Design review of a nanobody against the DUF7716 domain-containing protein of Paracoccus siganidrum

The surface covered by the starting nanobody on this DUF7716 domain-containing protein combined an exposed tryptophan, a largely polar helix face and loops rich in aspartate. The target sequence may represent a single domain of the protein.

Target: MMTLRKALDQFEDLTWSDAIFIDRRQPINMDTVCLIHDPDDVEDEKVDLPDVAIELGFDYLMDVQSLQSICLNMREQMPDAKVEDIFRAFLFYLKNDAFIVIQ

Starting nanobody: QVQLQESGGGLVQAGGSLRLSCTYSGQDISGNPVGWFRQAPGKERETVATILLRYGFPQYADAVKGRFTISRDNAKDTVYLEMNSLKPEDTAVYYCASIEVSPGGRRTYNWGQGTQVTVSS

Modelled complex:
């Protein structure tokens, strides 16, 4: 597991076929703990989550590929974007189901 | 229900090139990822490349980076896979699929029928 800050800062190193799971009962910020795991690693047909996510009380947030696309899109628009800028693009995507547009 | 149909497969010599096409219909999938996948005999189906249709941002498996290019033409409801510098290990049935994600993160794939790509040495 890692913080959302680390996931956004090192997004290129994440396994793109994984998904991100978080505790949705907590506010989302840069210290949010992320479980990064294969979303199809599900043993029980009655349960739509991996066992590790269930044990932690975590729910699906998004695929890593989507996270990486958000980060790449932001860097394309603002080549000197800091992780804080990328976090704002991430929050925009969560709220609007769309990439942020700078300018 | 979405229907996807692949075309462009065939026999090619190592170092050659092919362009695969995936035409989709029957449902608006503009909010979904679409991907190319492949399955060699005796192996599990693996992801080759995906693209977010709305935004055109691609992702690639490490094995094909720099050799394959995924692209889309939303006006033609078509996704392409341009395959260059082909190797015998690229031999497989190539499938196109749209990807839907459940609230819990499980992926559902709407598969095409597949197109054979054979790379001879």
């Amino acid at each position: 597991m890692m913080t959302l800050r680390k996931a956004l800062d090192q997004f290129e190193d994440l396994t793109w076929s994984d998904a991100i799971f978080i505790d949705r009962r907590q506010p989302i910020n840069m210290d949010t703990v992320c479980l990064i795991h294969d979303p199809d690693d599900v043993e029980d047909e009655k349960v739509d989550l991996p066992d590790v996510a269930i044990e932690l009380g975590f729910d699906y947030l998004m695929d890593v590929q989507s996270l990486q696309s958000i980060c790449l899109n932001m860097r394309e628009q603002m080549p000197d974007a800091k992780v804080e800028d990328i976090f704002r693009a991430f929050l925009f995507y969560l709220k609007n189901d769309a990439f942020i547009v700078i300018q | 229900q979405v229907q996807l149909q692949e075309s462009g497969g065939g026999l090619v010599q190592a170092g050659g090139s092919l362009r695969l096409s995936c035409t989709y219909s029957g449902q608006d999938i503009s909010g979904n990822p679409v991907g190319w996948f492949r399955q060699a005999p005796g192996k599990e189906r693996e992801t080759v490349a995906t693209i977010l249709l709305r935004y055109g941002f691609p992702q690639y498996a490490d094995a094909v980076k720099g050799r394959f290019t995924i692209s889309r033409d939303n006006a033609k409801d078509t996704v392409y896979l341009e395959m260059n510098s082909l190797k015998p290990e690229d031999t497989a049935v190539y499938y196109c699929a749209s990807i839907e994600v459940s609230p819990g993160g499980r992926r559902t794939y709407n598969w095409g029928q597949g197109t054979q790509v054979t790379v001879s040495s």

Numbering runs sequentially along each chain and follows no antibody scheme. At the start, binder T47 and T50 lay against target W16, while Y55, F57 and Q59 in CDR2 covered target Q65, S69, N73 and the stretch from D97 to F99. CDR3 reached target Y60 and the acidic residues D38, D40 and D48.

All structures, and all verdicts on whether binding rose, fell or held, were computed rather than measured. Each variant was built on and compared with the baseline, meaning the best design up to that point.

1. R107→Y in CDR3 was predicted to be neutral, and the baseline stood. The arginine had formed salt bridges with target D38 and D40 and a hydrogen bond to the backbone of target S17. The tyrosine variant could not be placed reliably, so the contacts did not explain why losing the charge was tolerated.

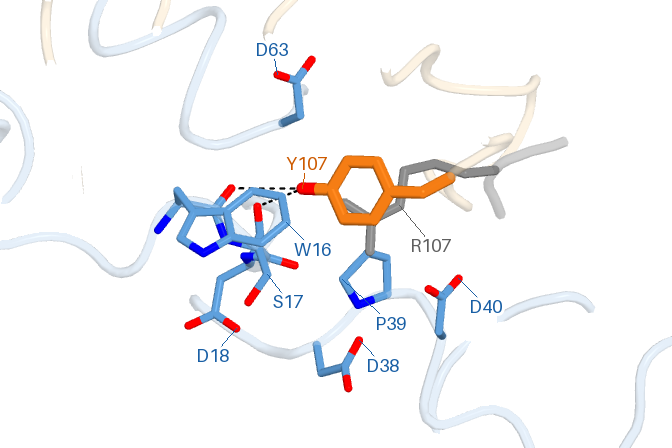
R107→Y near target S17, D38 and D40, with the old side chain gray, the new one orange and target residues blue. Throughout, dashed lines are the polar contacts of just the one model drawn; a bond that most other predictions lack is treated as absent in the text.

2. Y55→W in CDR2, with G104→E, R107→Y and Y109→F in CDR3, came out behind in the prediction and was dropped. No dependable pose emerged. Binder G104 had donated a backbone hydrogen bond to target D48, so a glutamate there may have been repelled, although its effect was not isolated.

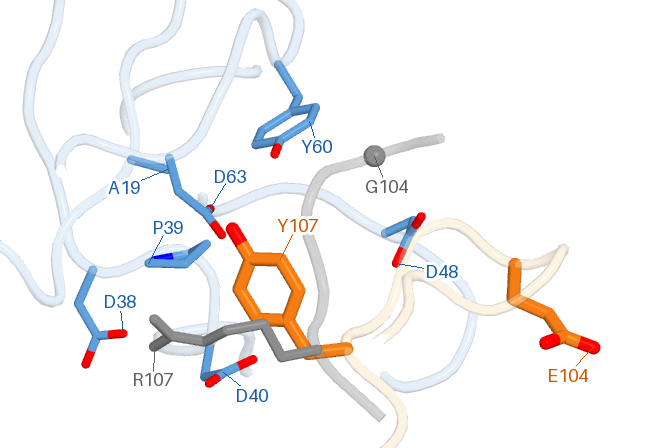
R107→Y and G104→E, laid onto the earlier pose, near target D38, D40, D48 and Y60.

3. V101→P in CDR3 was predicted to boost binding and became the baseline. Valine had rested on target Y60, whereas proline met target D63 in a shifted pose. Binder P33 gained contact with target Q65, and framework F37 with target W16. Binder Y55 left target D97 and F99 for S69, and binder T50 lost its hydrogen bond to target Q65. Proline restricts the backbone and may have shaped the loop for this arrangement.

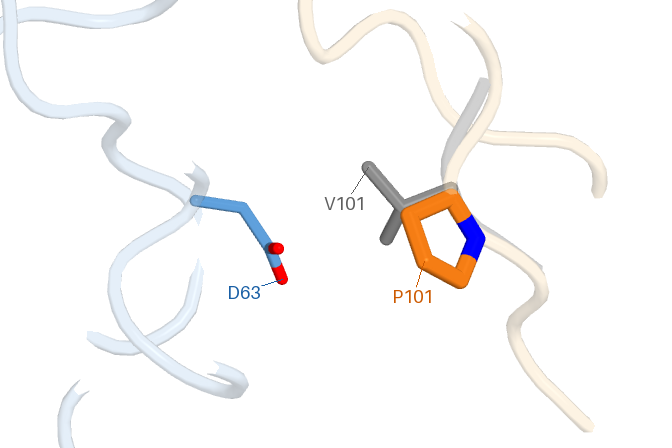
V101→P beside target D63, with the old binder laid onto the new pose.

4. Q59→M in CDR2 was inferior by the score and was not kept. The glutamine had touched target W16 and hydrogen-bonded to target Q68. The variant's pose was uncertain, but methionine lacks the amide, which suggested that this spot needed a polar group.

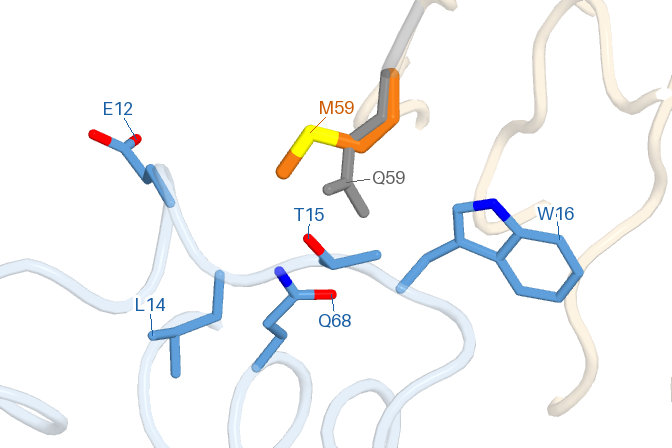
Q59→M, laid onto the earlier pose, near target E12, L14, W16 and Q68.

5. G104→R in CDR3 left predicted binding about level and was not adopted. Glycine had only grazed target D48 and Y60. The new arginine and binder R106 both formed salt bridges with target D48, but binder R107 lost its bridges to target D38 and D40, so gains and losses may have cancelled.

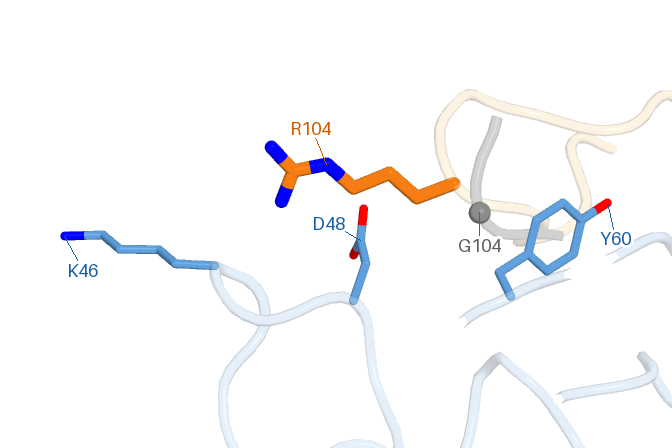
G104→R near target K46, D48 and Y60.

6. R106→S in CDR3 was predicted to diminish binding and was discarded. Arginine had lain against target D40 and paired with its charge. The model gave no trustworthy placement for the variant, but serine was plausibly too short to engage this acidic loop.

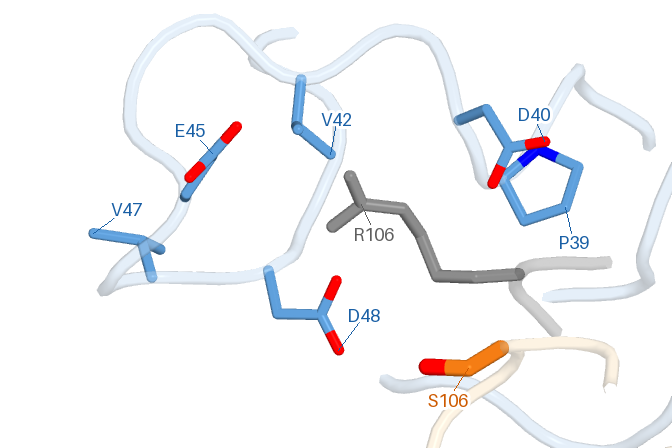
R106→S near target P39, D40, V42 and D48.

7. R106→H was predicted to be beneficial and was carried forward. In place of the salt bridge, histidine fitted against target P39, D40 and D48 and hydrogen-bonded to both aspartates. Binder Q59 also gained a bond to the backbone of target W16. Taken with the serine result, this suggested that filling the site with a hydrogen-bonding group mattered more than a permanent charge.

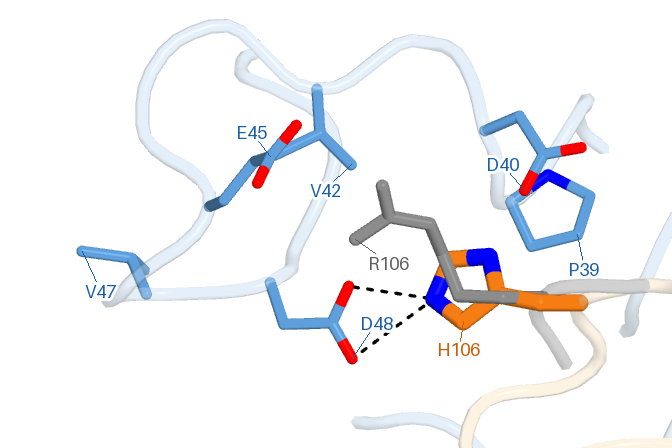
R106→H near target P39, D40, V42 and D48.

8. Y55→L in CDR2 came out far behind in the prediction, and tyrosine stayed. Its ring had spread across target S69, L72, N73 and E76 on the helix. No reliable pose was found with leucine, which probably suited this partly polar face less well than a broad ring bearing a hydroxyl.

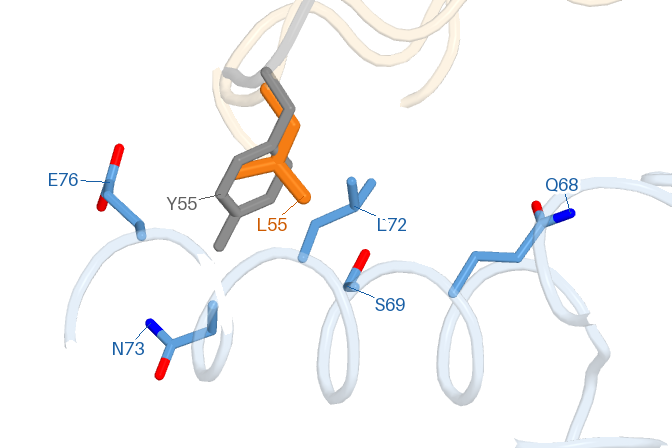
Y55→L, laid onto the earlier pose, near target S69, L72, N73 and E76.

9. L52→F in CDR2 was much less likely to bind, by the model, and was rejected. Leucine had sat against target Q65. The larger, rigid ring may have crowded the helix, though there was no dependable structure to confirm this.

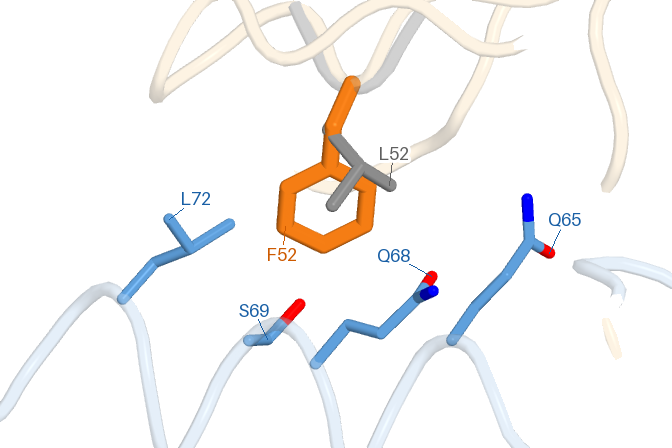
L52→F, laid onto the earlier pose, near target Q65, Q68, S69 and L72.

10. R54→N in CDR2 with I99→S in CDR3 was superior by the score, and both entered the baseline. Position 54 had no stable contact before or after, and serine touched target W16 as isoleucine had. Target W16 gained packing from binder P33 and a hydrogen bond from binder T50 while losing binder T47, and the backbone of binder G31 bonded to target Q65. A smaller residue at 99 may have made room for the tryptophan, but neither substitution was tested alone.

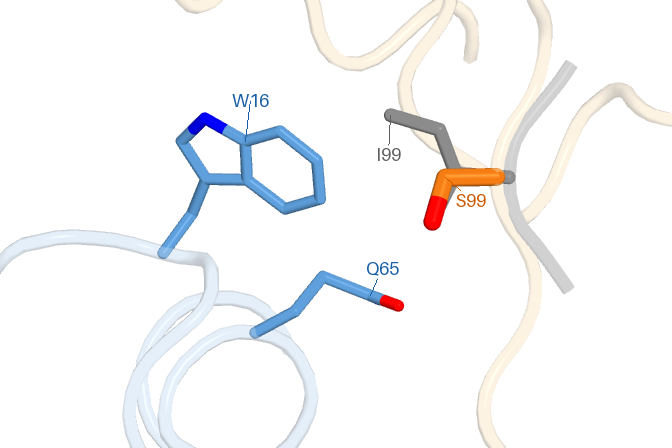
I99→S near target W16 and Q65.

11. G104→R, on this newer baseline, was predicted to be neutral and was set aside. Where glycine had made only glancing contact, arginine formed salt bridges with target D48 and D59 and leaned on target Y60. Binder Q59 traded its bond to target Q68 for bonds to the backbone of target E12 and L14. The contacts did not explain the lack of benefit.

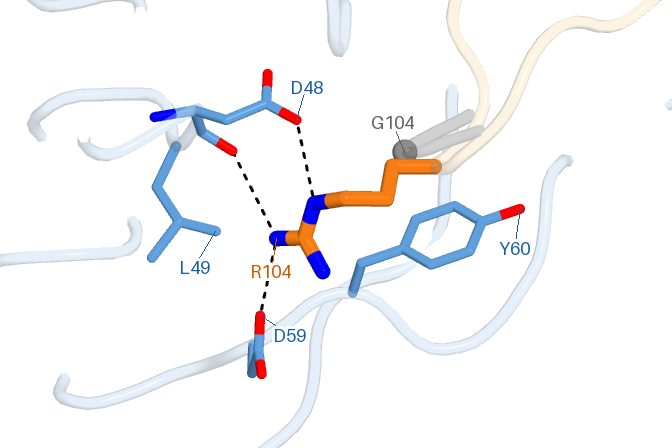
G104→R near target D48, L49, D59 and Y60.

12. N54→R and P58→A in CDR2, with P103→R and G104→R in CDR3, came out ahead in the prediction, and all were retained. The restored R54 formed a salt bridge with target E76, and binder R104 again engaged target D48, D59 and Y60. Binder positions 58 and 103 had no lasting contact in either design. Added positive charge plausibly suited the acidic surface, but G104→R alone had been neutral, so the gain appeared to need at least one of the other substitutions.

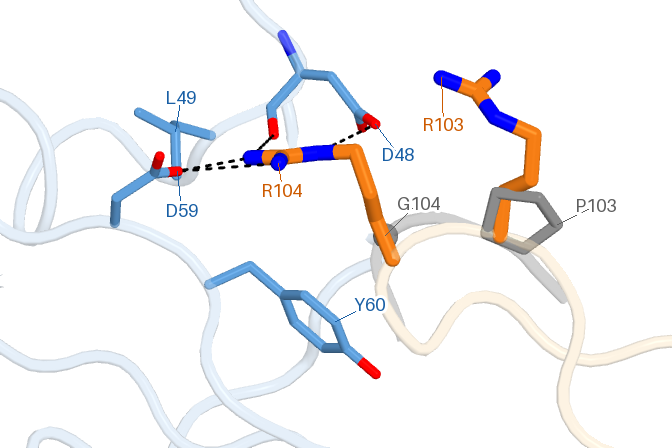
G104→R and P103→R near target D48, L49, D59 and Y60.

13. P33→V in CDR1, F57→E in CDR2, and P101→F and Y109→V in CDR3 were together predicted to be strongly deleterious and were dropped. Binder P33 and Y109 had flanked target W16, binder F57 had covered target E12, Q68 and L72, and binder P101 had met target D63. The variant had no well-defined pose. Lost packing, a looser loop or an acid near target E12 could each have contributed.

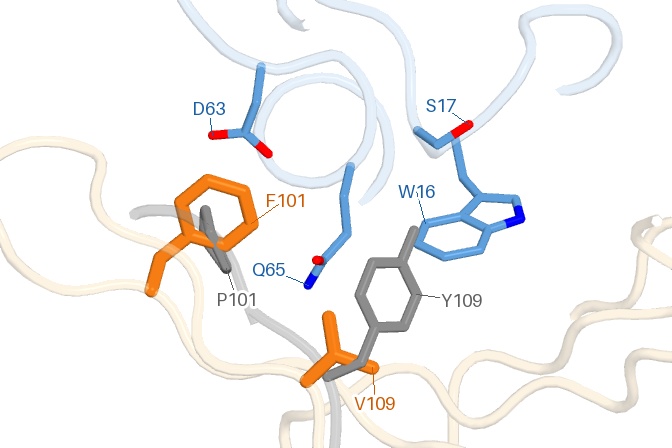
P101→F and Y109→V, laid onto the earlier pose, near target W16, D63 and Q65.

14. L52→S and Q59→H in CDR2, with S99→I and R104→V in CDR3, were far inferior by the score, leaving the baseline unchanged. Binder Q59 had bonded to the target backbone at E12, L14 and W16, a pattern histidine might not reproduce. The set also removed bulk beside target Q65, returned it beside target W16 and took away the charge facing target D48 and D59. The pose was unreliable, and no single cause could be assigned.

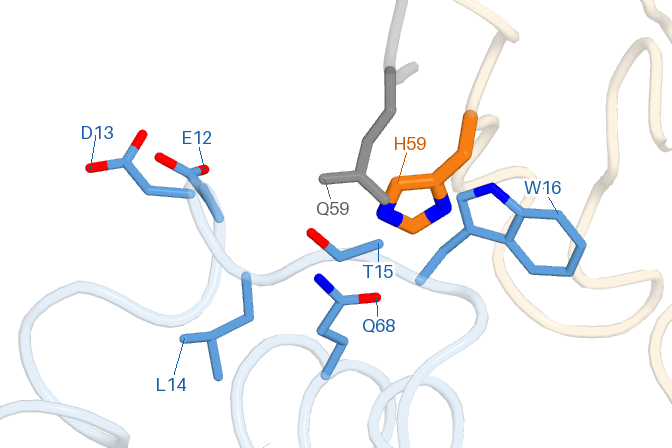
Q59→H near target E12, L14, W16 and Q68.

15. R107→N in CDR3 was predicted to diminish binding sharply and was not kept. Arginine had stretched along target W16, S17 and Q65, with a hydrogen bond to Q65 and a salt bridge to target D63. The shorter asparagine bonded to target S17 and D40, while binder G31, T50 and R54 lost their polar links to the target. Since tyrosine had been tolerated, size may have mattered more than charge, although that test began from a different pose.

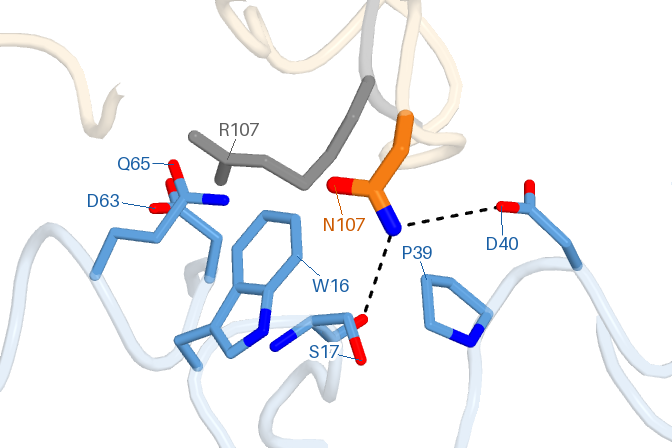
R107→N near target W16, S17, D40, D63 and Q65.

16. R54→K in CDR2, with P101→V, G105→S and H106→R in CDR3, fell far behind in the prediction and was discarded. Lysine did not keep the bridge to target E76, and valine lost touch with target D63. Arginine replaced the histidine's network with a salt bridge to target D48, while serine found target P39, D48 and Y60. The reversions at 101 and 106 undid individually favorable substitutions, making them likely contributors.

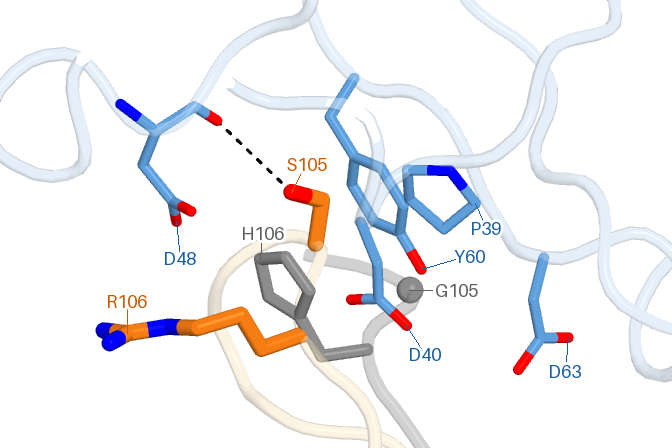
H106→R and G105→S near target P39, D40, D48 and Y60.

17. E100→R in CDR3 was more likely to bind, by the model, and became the baseline. Glutamate had made no stable contact, and arginine only brushed target Q65. Binder N32 and P101 gained contacts with target Q65, while binder R107 gained a backbone bond to target D40 and lost its bridge to target D63. The benefit was probably indirect, perhaps from reversing a negative charge near an acidic target.

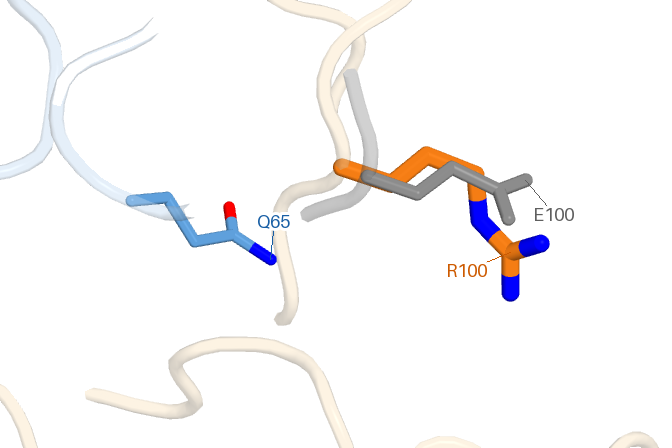
E100→R near target Q65.

18. P101→L in CDR3 was predicted to be severely deleterious, and proline stayed. It had nestled against target D63 and Q65, and the leucine variant could not be positioned with confidence. Valine had also been inferior here, which pointed to proline's compact shape or backbone constraint more than to hydrophobicity.

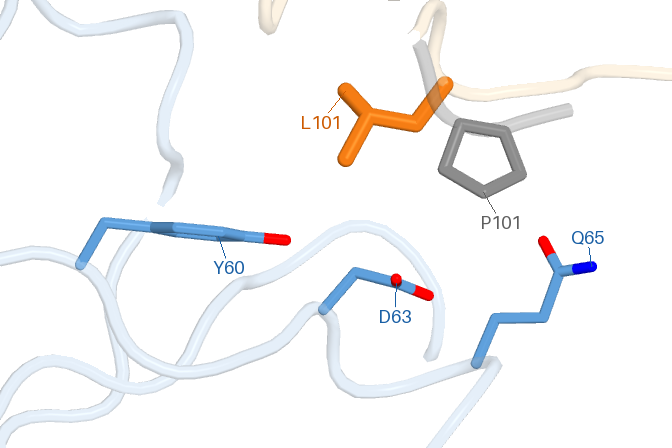
P101→L, laid onto the earlier pose, near target Y60, D63 and Q65.

The best design overall was variant 17, which came out far ahead of the start in the prediction and had a confidently modelled interface. It carried P58→A, I99→S, E100→R, V101→P, P103→R, G104→R and R106→H.

Final nanobody: QVQLQESGGGLVQAGGSLRLSCTYSGQDISGNPVGWFRQAPGKERETVATILLRYGFAQYADAVKGRFTISRDNAKDTVYLEMNSLKPEDTAVYYCASSRPSRRGHRTYNWGQGTQVTVSS

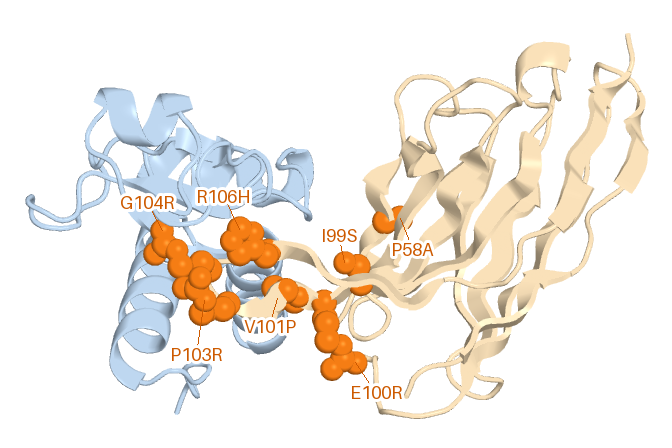
The final complex, with the target pale blue, the binder pale orange and side chains that differ from the start as orange spheres.

The predictions favored a binder that surrounded target W16, here with P33, F37, T50, S99, R107 and Y109, and offered hydrogen bonds to target Q65, here from G31, N32 and R107. In the binder's CDR2 they favored tyrosine at 55 against the target helix, leucine over phenylalanine at 52, and a glutamine amide at 59 facing the target backbone.

In CDR3 they favored proline at 101, histidine at 106 between target D40 and D48, a long side chain at 107 and arginine over glutamate at 100. Binder arginines at 54, 103 and 104 all paired with target acids in the final model, but their benefit, like that of S99, was seen only in combination. The substitutions to avoid, by the model, were branched aliphatic residues at 101, leucine at 55, a bulky ring at 52, methionine at 59 and short side chains at 106 or 107. New salt bridges alone did not reliably improve predicted binding.